Engineer: The target is the HTH merR-type domain-containing protein from Lentilactobacillus.

Target sequence: MMTDFSPDESFIDTNKLIFGIGQVQQITGVSGRQLRYWEAQKYISPLDQKKGVSRQYSLRTLFLIFHINRFIEQGFTLQAAVDHAQKFDAQIPALRKFLRGQLKGVTISDDKTLLDFGYLNHHHDKHVYGVIDQGGETSFEIKDVASQSH

Starting minibinder: DKDDESIEKLFEALKKYVKKNGLTEEQKLDFAIEVMSYIVFAFQSPIAAGIAILEVIEAILKN

Backbone model:
Amino acid sequence: MMTDFSPDESFIDTNKLIFGIGQVQQITGVSGRQLRYWEAQKYISPLDQKKGVSRQYSLRTLFLIFHINRFIEQGFTLQAAVDHAQKFDAQIPALRKFLRGQLKGVTISDDKTLLDFGYLNHHHDKHVYGVIDQGGETSFEIKDVASQSH
Amino acid sequence: DKDDESIEKLFEALKKYVKKNGLTEEQKLDFAIEVMSYIVFAFQSPIAAGIAILEVIEAILKN
């Protein structure tokens, strides 16, 4: 395994979580030849390239590669798949920031999963949950919070 | 079906990373948030996106 693991606490997603080209190929199904072609076209960028060292990719780039390949498998041309994936990649920071600010926790049960988004407002009388059922259907639920003075 | 195989390999890689690094519960939540932000746009169907999010949660938070 060529992955460099960094167990730094809340800093897990950054420059320390990397994947070797072999891992990327195994995970995504994209061949090394395709990855080199995409790099030459500037569709993806590996991490700093040194002579004699295998190409390495960030987690974010791994997902970009995965996203491009999924659209190709759905019948998109390569250029259309790349354009679509890059637009979504540009939106990732905003979504990540929202989730880090709002998602308080996750409760898992046999029939559904609750994403705890905390109180709806400063009155603390209503709690917002994202709900995902076993079939993948998503919804929001707002539940009244009992005003307990224990 | 072939989409399921690719996504399964991705989630197995994530699960191995969590086990190998011994993440705290706070670190697991942070990692899950990072991956959810990447994966939600990989699927065009809301159902497929929901299933993918469940798999992220299973791979990262349930370990």
């Amino acid at each position: 395994m060529m992955t460099d693991f960094s167990p730094d606490e809340s800093f897990i997603d950054t420059n320390k979580l990397i994947f070797g080209i072999g891992q990327v190929q195994q995970i995504t199904g994209v061949s090394g030849r395709q990855l080199r072609y995409w790099e030459a076209q500037k569709y993806i960028s590996p991490l700093d390239q040194k002579k004699g060292v295998s190409r390495q990719y960030s987690l974010r780039t791994l997902f970009l590669i995965f996203h491009i390949n999924r659209f190709i498998e759905q019948g998109f041309t390569l250029q259309a798949a790349v354009d679509h994936a890059q637009k979504f990649d540009a939106q990732i920071p905003a979504l990540r920031k929202f989730l880090r600010g709002q998602l308080k926790g996750v409760t898992i049960s046999d029939d559904k999963t609750l994403l705890d988004f905390g109180y709806l407002n400063h009155h603390h009388d209503k709690h917002v949950y994202g709900v995902i059922d076993q079939g993948g259907e998503t919804s929001f639920e707002i539940k009244d919070v009992a005003s307990q003075s224990h | 079906d072939k989409d399921d195989e690719s996504i399964e390999k991705l989630f197995e890689a994530l699960k191995k990373y969590v086990k190998k690094n011994g993440l705290t519960e706070e670190q697991k939540l942070d990692f899950a948030i990072e991956v959810m932000s990447y994966i939600v746009f990989a699927f065009q169907s809301p159902i497929a996106a929901g299933i993918a999010i469940l798999e992220v949660i299973e791979a990262i938070l349930k370990n």

Analyst: All structures and outcomes here are computed predictions, untested by experiment.

Engineer: The first mutant has A13->E, Y17->F, E26->A and I51->K. Binder A13 meets target I27, Y17 lies against target I12 and L17, E26 has no steady partner, and I51 grazes target G135 and G136. How does it fare?

Analyst: It comes out ahead in the prediction and becomes the running best. E13 adds a hydrogen bond to target Q23, F17 keeps the same hydrophobic partners, and A26 and K51 settle against target S10 and G135. The added contacts may help, but no substitution can be credited alone.

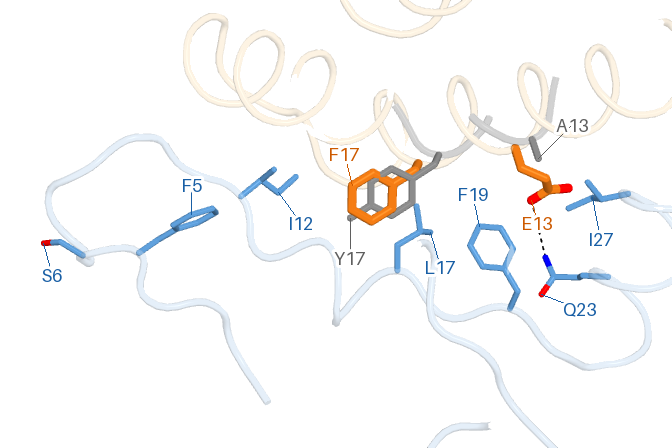
Y17->F and A13->E near target I12, L17, Q23 and I27, with old side chains gray, new ones orange and target residues blue. Throughout, dashed lines are the polar contacts of just the one model drawn; some don't hold up in repeat predictions, and the text doesn't count them.

Engineer: Next come D3->K, F17->W, F31->L and L61->M. D3 forms a salt bridge with target R70, both phenylalanines cover target I12 and L17, and L61 meets target V106.

Analyst: The ranking hardly moves, so the running best stays. W17 also reaches target K16, while L31 keeps only target I12 and the salt bridge goes. Gains and losses may cancel.

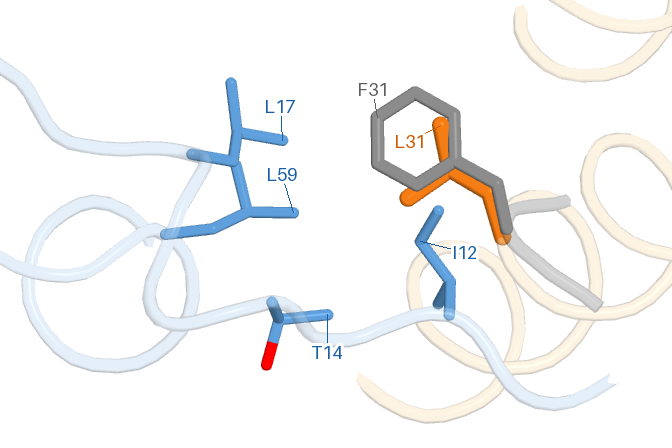
F31->L beside target I12, T14 and L17.

Engineer: What about D3->N, F31->L, A42->V and Q44->P? Besides those contacts of D3 and F31, loop residue A42 touches target F66 and bonds through backbone to R70, and Q44 hydrogen-bonds to target Q74.

Analyst: This mutant ties, and nothing is kept. V42 fits against target F63, F66 and H67 with the backbone bond intact, perhaps offsetting proline's loss of the bond to Q74.

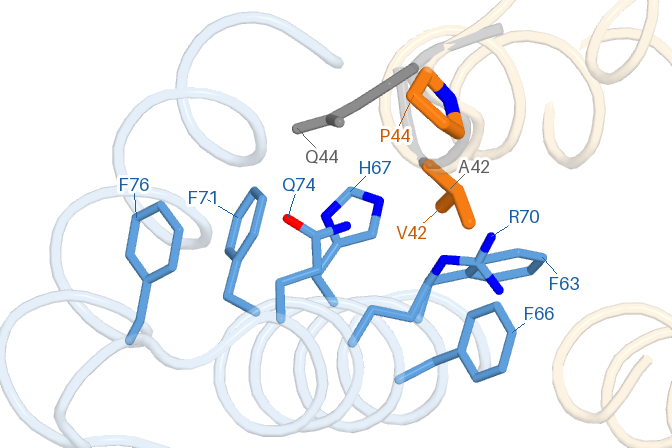
A42->V and Q44->P near target F66, H67, R70 and Q74.

Engineer: And D3->E, F41->W, F43->L and L54->F? D3 and F43 both contact target R70, F41 nestles among target F88, Q91 and L95, and helix 3's L54 meets target T113, I132 and Q134.

Analyst: The modelled interface deteriorates sharply. E3 preserves the salt bridge, but W41 trades target Q91 and L95 for H67 and I92, and L43 nearly loses R70. F54 touches more, including charged target K112 and D133, which may suit a nonpolar ring poorly.

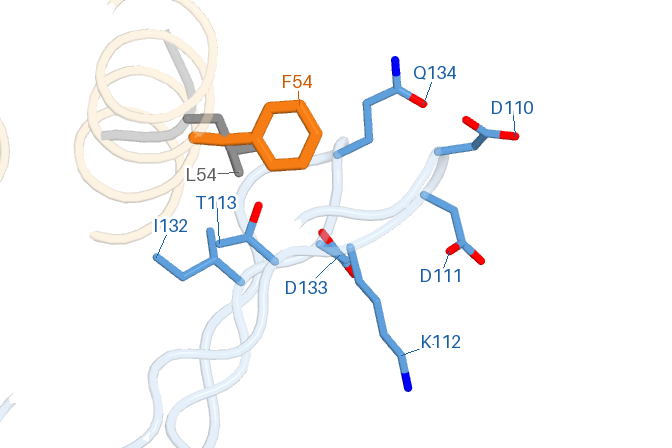
L54->F among target K112, T113, I132, D133 and Q134.

Engineer: Take D3->Q, A26->Y, E34->Q and F41->S. D3 pairs with target R70, A26 touches target S10, and F41 has its aromatic and aliphatic neighbours. E34, on helix 2, hydrogen-bonds to target T14 and forms salt bridges with R96 and R100.

Analyst: That ranks lower. Neutral Q34 bonds to the target's I12 backbone instead, and S41 retains only target F88. Lost charge pairing and hydrophobic burial are both plausible causes.

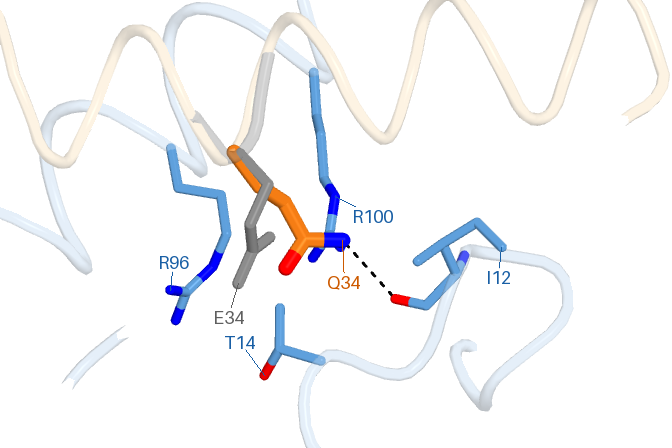
E34->Q near target I12, T14, R96 and R100.

Engineer: Suppose we have E13->Q, E34->Y, M36->V and I47->Q. E13 bonds to target Q23, E34 holds the target's arginines, M36 brushes target L103, and I47 rests on target E137.

Analyst: It comes out behind in the prediction. Y34 reaches target L59 and F63, but cannot form salt bridges, and Q13 drops the bond to Q23. The extra packing apparently fails to compensate.

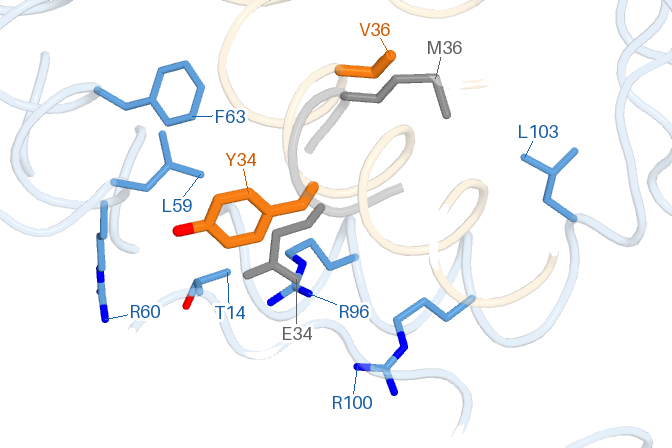
E34->Y and M36->V near target L59, F63, R96 and L103.

Engineer: How about F17->P, I39->V, V40->A and P46->G? F17 covers target I12 and L17, I39 meets target F63, and V40 and P46 skim target L95 and G136.

Analyst: The mutant ranks far lower. P17 all but leaves its hydrophobic patch, and backbone bonds to target H67 and R70 vanish. Proline, lacking an amide hydrogen, may also disrupt helix 1.

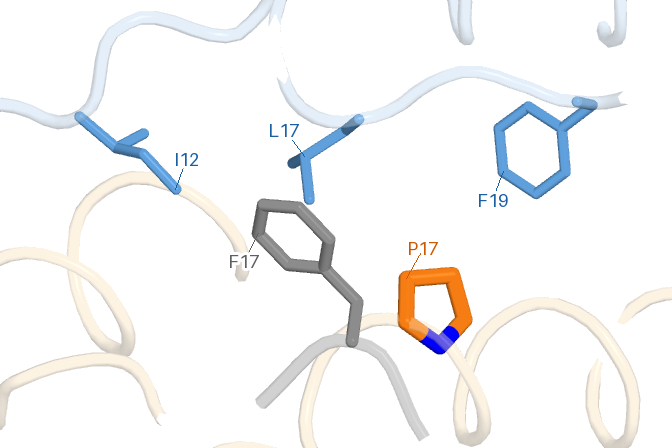
F17->P beside target I12, L17 and F19.

Engineer: Now Y38->E, F43->L, Q44->G and I57->M. Y38 lies among target L59, R60, F63 and I92, F43 and Q44 engage target R70 and Q74, and I57 meets target V106 and I108.

Analyst: It falls well behind in the prediction. E38 keeps only target F63 and I92, L43 and G44 lose steady contact, and M57 lets go of target I108. Thinner packing across several regions may be responsible.

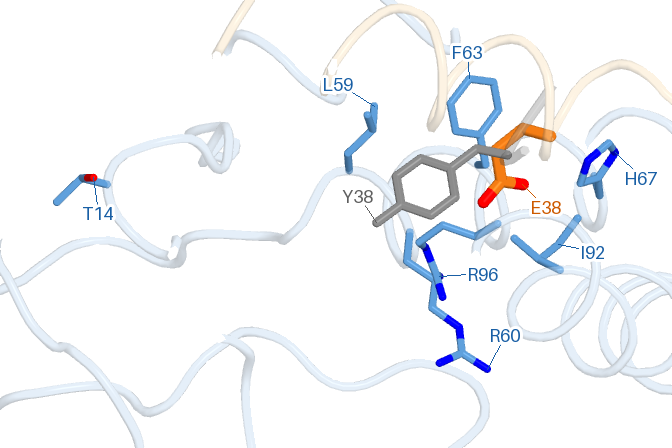
Y38->E near target L59, R60, F63 and I92.

Engineer: Consider D30->E, F31->I, E34->I and I39->L. D30 bonds to the target's I12 backbone and pairs with R100, F31 covers target I12 and L17, E34 binds target T14, R96 and R100, and I39 touches target F63.

Analyst: The modelled interface deteriorates. The longer E30 keeps its salt bridge but misses the backbone bond, and I34 merely leans on target R96. Again, lost polar bonds are a likely cost.

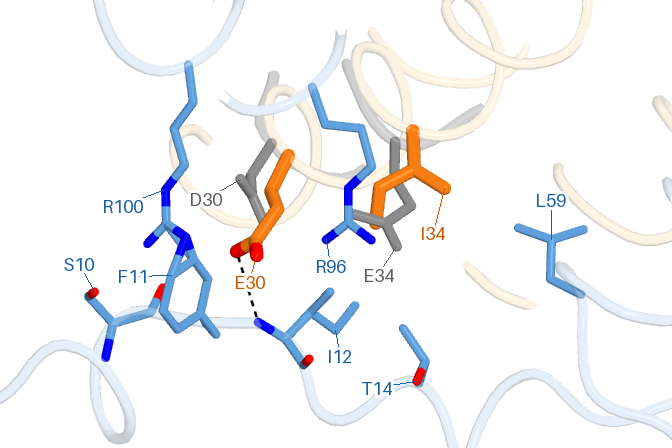
D30->E and E34->I near target I12, T14, R96 and R100.

Engineer: What if Y38->E, F43->L and Q44->G come with A26->E? Binder A26 touches target S10, and the others start with their same partners around target F63, R70 and Q74.

Analyst: This ranks lower, though less severely than with I57->M. E26 finds no steady partner, the loop's contacts fade, and E38 sits near target D89, where like charges may repel.

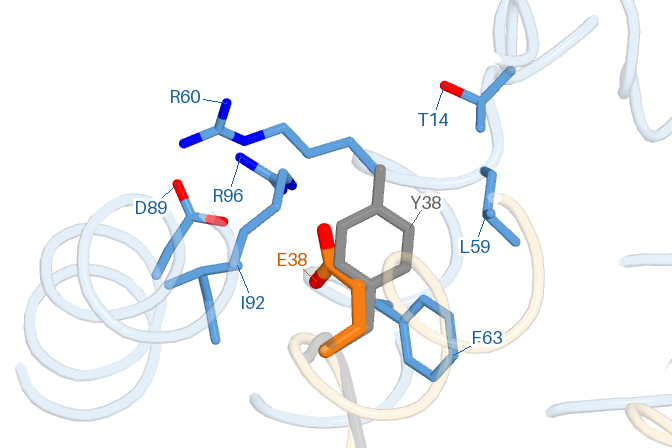
Y38->E near target F63, D89 and I92.

Engineer: Then there's L10->K, A42->W, Q44->L and K51->H. Binder L10 meets target I27 and F63, A42 and Q44 bond to target R70 and Q74, and K51 touches target G135.

Analyst: The prediction puts it far behind. K10 shifts to target F66, bringing charge to a hydrophobic surface. W42 contacts more, but the bonds to R70 and Q74 disappear, suggesting the loop struggles with that bulk.

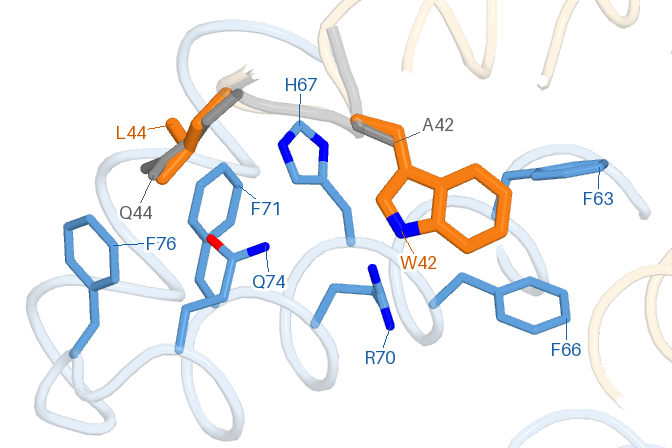
A42->W and Q44->L near target F66, H67, R70 and Q74.

Engineer: What happens with S6->G, I7->L, L54->R and E58->K? Binder S6 grazes target I27, T28 and F66, I7 meets F66, L54 lies on target T113, I132 and Q134, and E58 has no steady partner.

Analyst: The modelled interface improves, making this the running best. R54 hydrogen-bonds to target T113 and the backbones of D110 and I132. The other new residues alter their contacts little, so arginine's long reach and hydrogen-bond donors are the likeliest explanation, though it isn't tested alone.

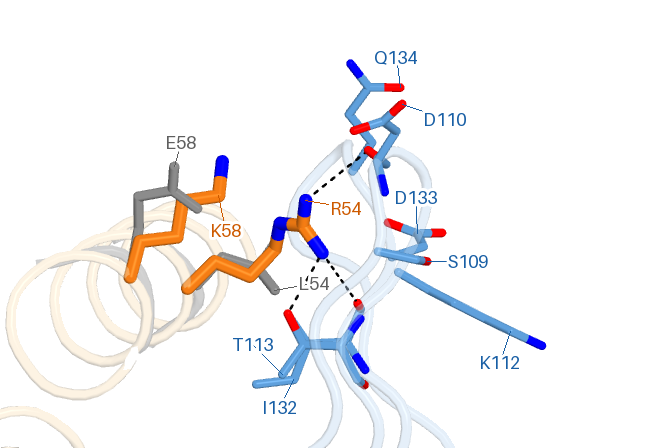
L54->R and E58->K near target D110, T113 and I132.

Engineer: From there, what about F17->S, A26->L, I33->E and R54->F? F17 covers target I12, K16 and L17, A26 skims target S10, I33 lies among target R96, L99, R100 and L103, and R54 has those hydrogen bonds.

Analyst: It ranks much lower. F54 stays in place without the bonds, S17 hardly reaches the target, and E33 retains only target L103. Polar and hydrophobic anchors go together, so either could matter.

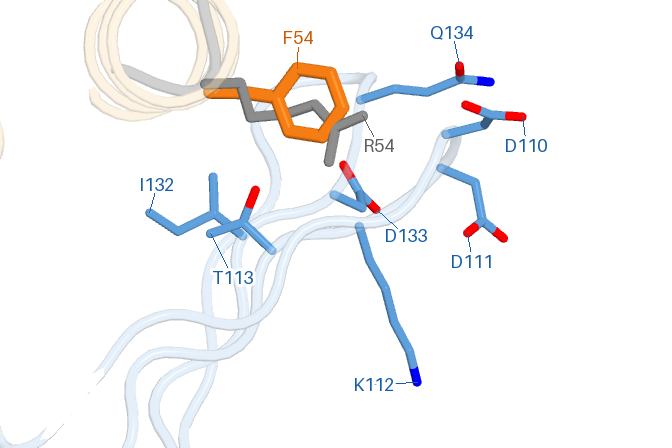
R54->F among target D110, K112, T113 and I132.

Engineer: Next are L10->N, E34->L, S37->H and F43->V. L10 meets target F63, E34 binds target T14 and R96, S37 sits against target L95 and R96, and F43 against target F66 and R70.

Analyst: The modelled interface deteriorates badly, and the binder shifts position. L34 cannot make the polar bonds, V43 loses contact, and H37 meets target F88 and L95. Histidine may crowd a spot that accommodates serine.

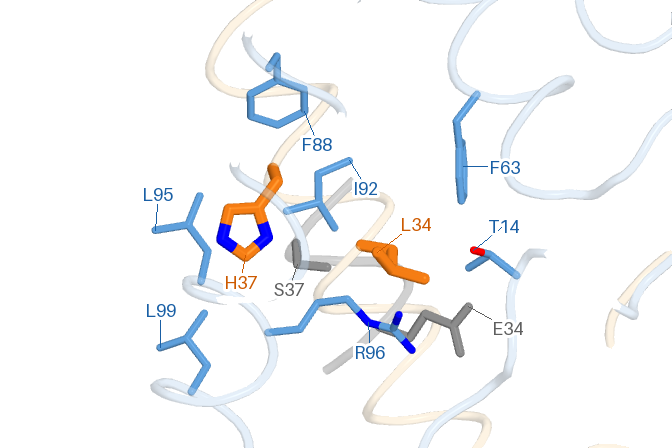
E34->L and S37->H near target T14, F88, L95 and R96.

Engineer: And D3->N, F31->L, F43->L and I47->K? D3 pairs with target R70, F31 covers target I12, T14 and L17, F43 meets target F66 and R70, and I47 touches target E137.

Analyst: It finishes about level and isn't carried forward. K47 gains a salt bridge to target E137 as the one to R70 goes, and L43 keeps its partners. L31 holds only target I12, yet again appears tolerable.

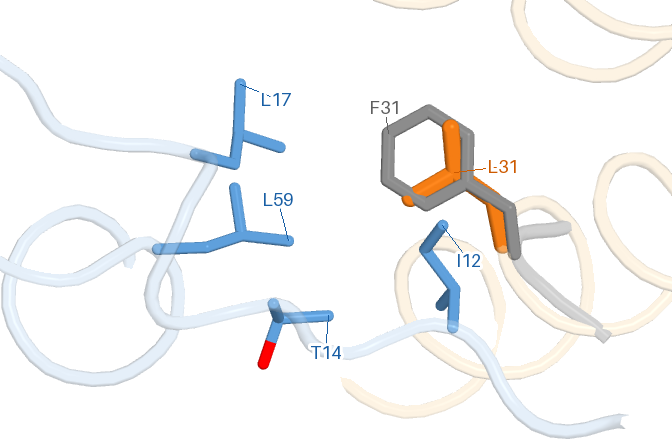
F31->L beside target I12, T14 and L17.

Engineer: How do Y38->E, F43->L and Q44->G fare on this running best, with K20->E? K20 has no steady partner, Y38 lies among target L59, R60, F63 and I92, F43 meets target F66 and R70, and Q44 target F71 and Q74.

Analyst: There's little difference, so the running best stands. This time E38 forms a salt bridge with target R96, and L43 keeps target F66 and bonds through backbone to R70. That may offset the losses, suggesting these substitutions depend on context.

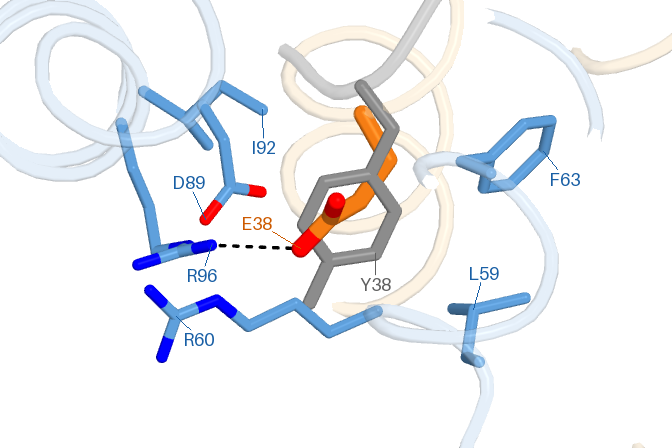
Y38->E near target R60, F63, D89 and R96.

Engineer: Take L14->W, D30->I, F31->A and R54->H. Binder L14 grazes target L17, D30 binds the target's I12 backbone and R100, F31 covers target I12, T14 and L17, and R54 bonds to target D110, T113 and I132.

Analyst: This mutant comes out behind in the prediction. W14 gains target L59, but I30 loses the polar bonds and A31 has no steady contact. H54 bonds to target D111 and T113, probably too short to span arginine's backbone partners.

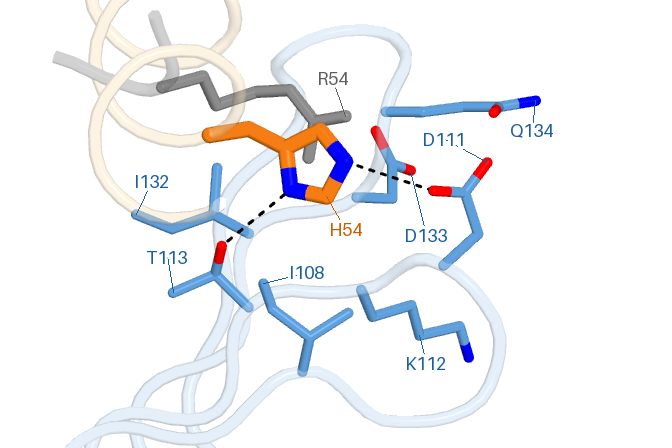
R54->H near target D111, T113 and I132.

Engineer: Which design is best overall?

Analyst: The one carrying A13->E, Y17->F, E26->A and I51->K, followed by S6->G, I7->L, L54->R and E58->K. It ranks above the start, with a confidently predicted interface.

Final sequence: DKDDEGLEKLFEELKKFVKKNGLTEAQKLDFAIEVMSYIVFAFQSPIAAGKAIREVIKAILKN

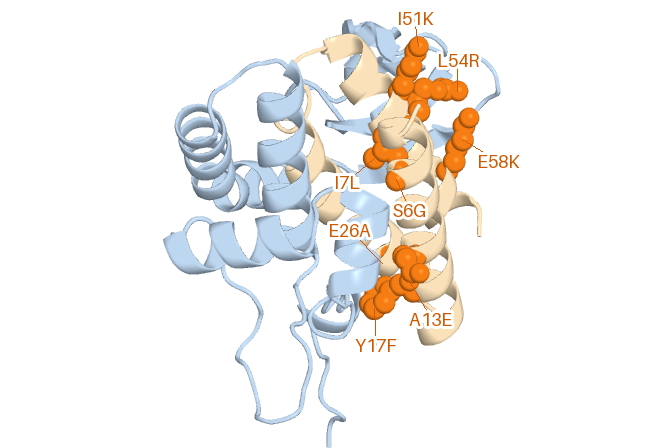
The final complex, with the target pale blue, the binder pale orange and side chains that differ from the start as orange spheres.

Engineer: So what does this target want?

Analyst: Substitutions came in groups, so each preference is an inference. The predictions favor hydrophobic binder residues at 10 and 39 against target F63, an aromatic at 17 and phenylalanine or leucine at 31 by target I12, isoleucine at 33 by target L99 and L103, and F41 against target F88 and L95.

They also favor polar anchors: binder E13 toward target Q23, D30 and E34 toward the target's I12 backbone, T14, R96 and R100, and R54 toward target D110, T113 and I132. Binder position 3 looks permissive, and Y38 is the safer choice, though replaceable in one context.

The predictions argue against removing the charge at 30 or 34, proline or serine at 17, polar residues at 10, phenylalanine at 54, and bulky rings at 37 or 42.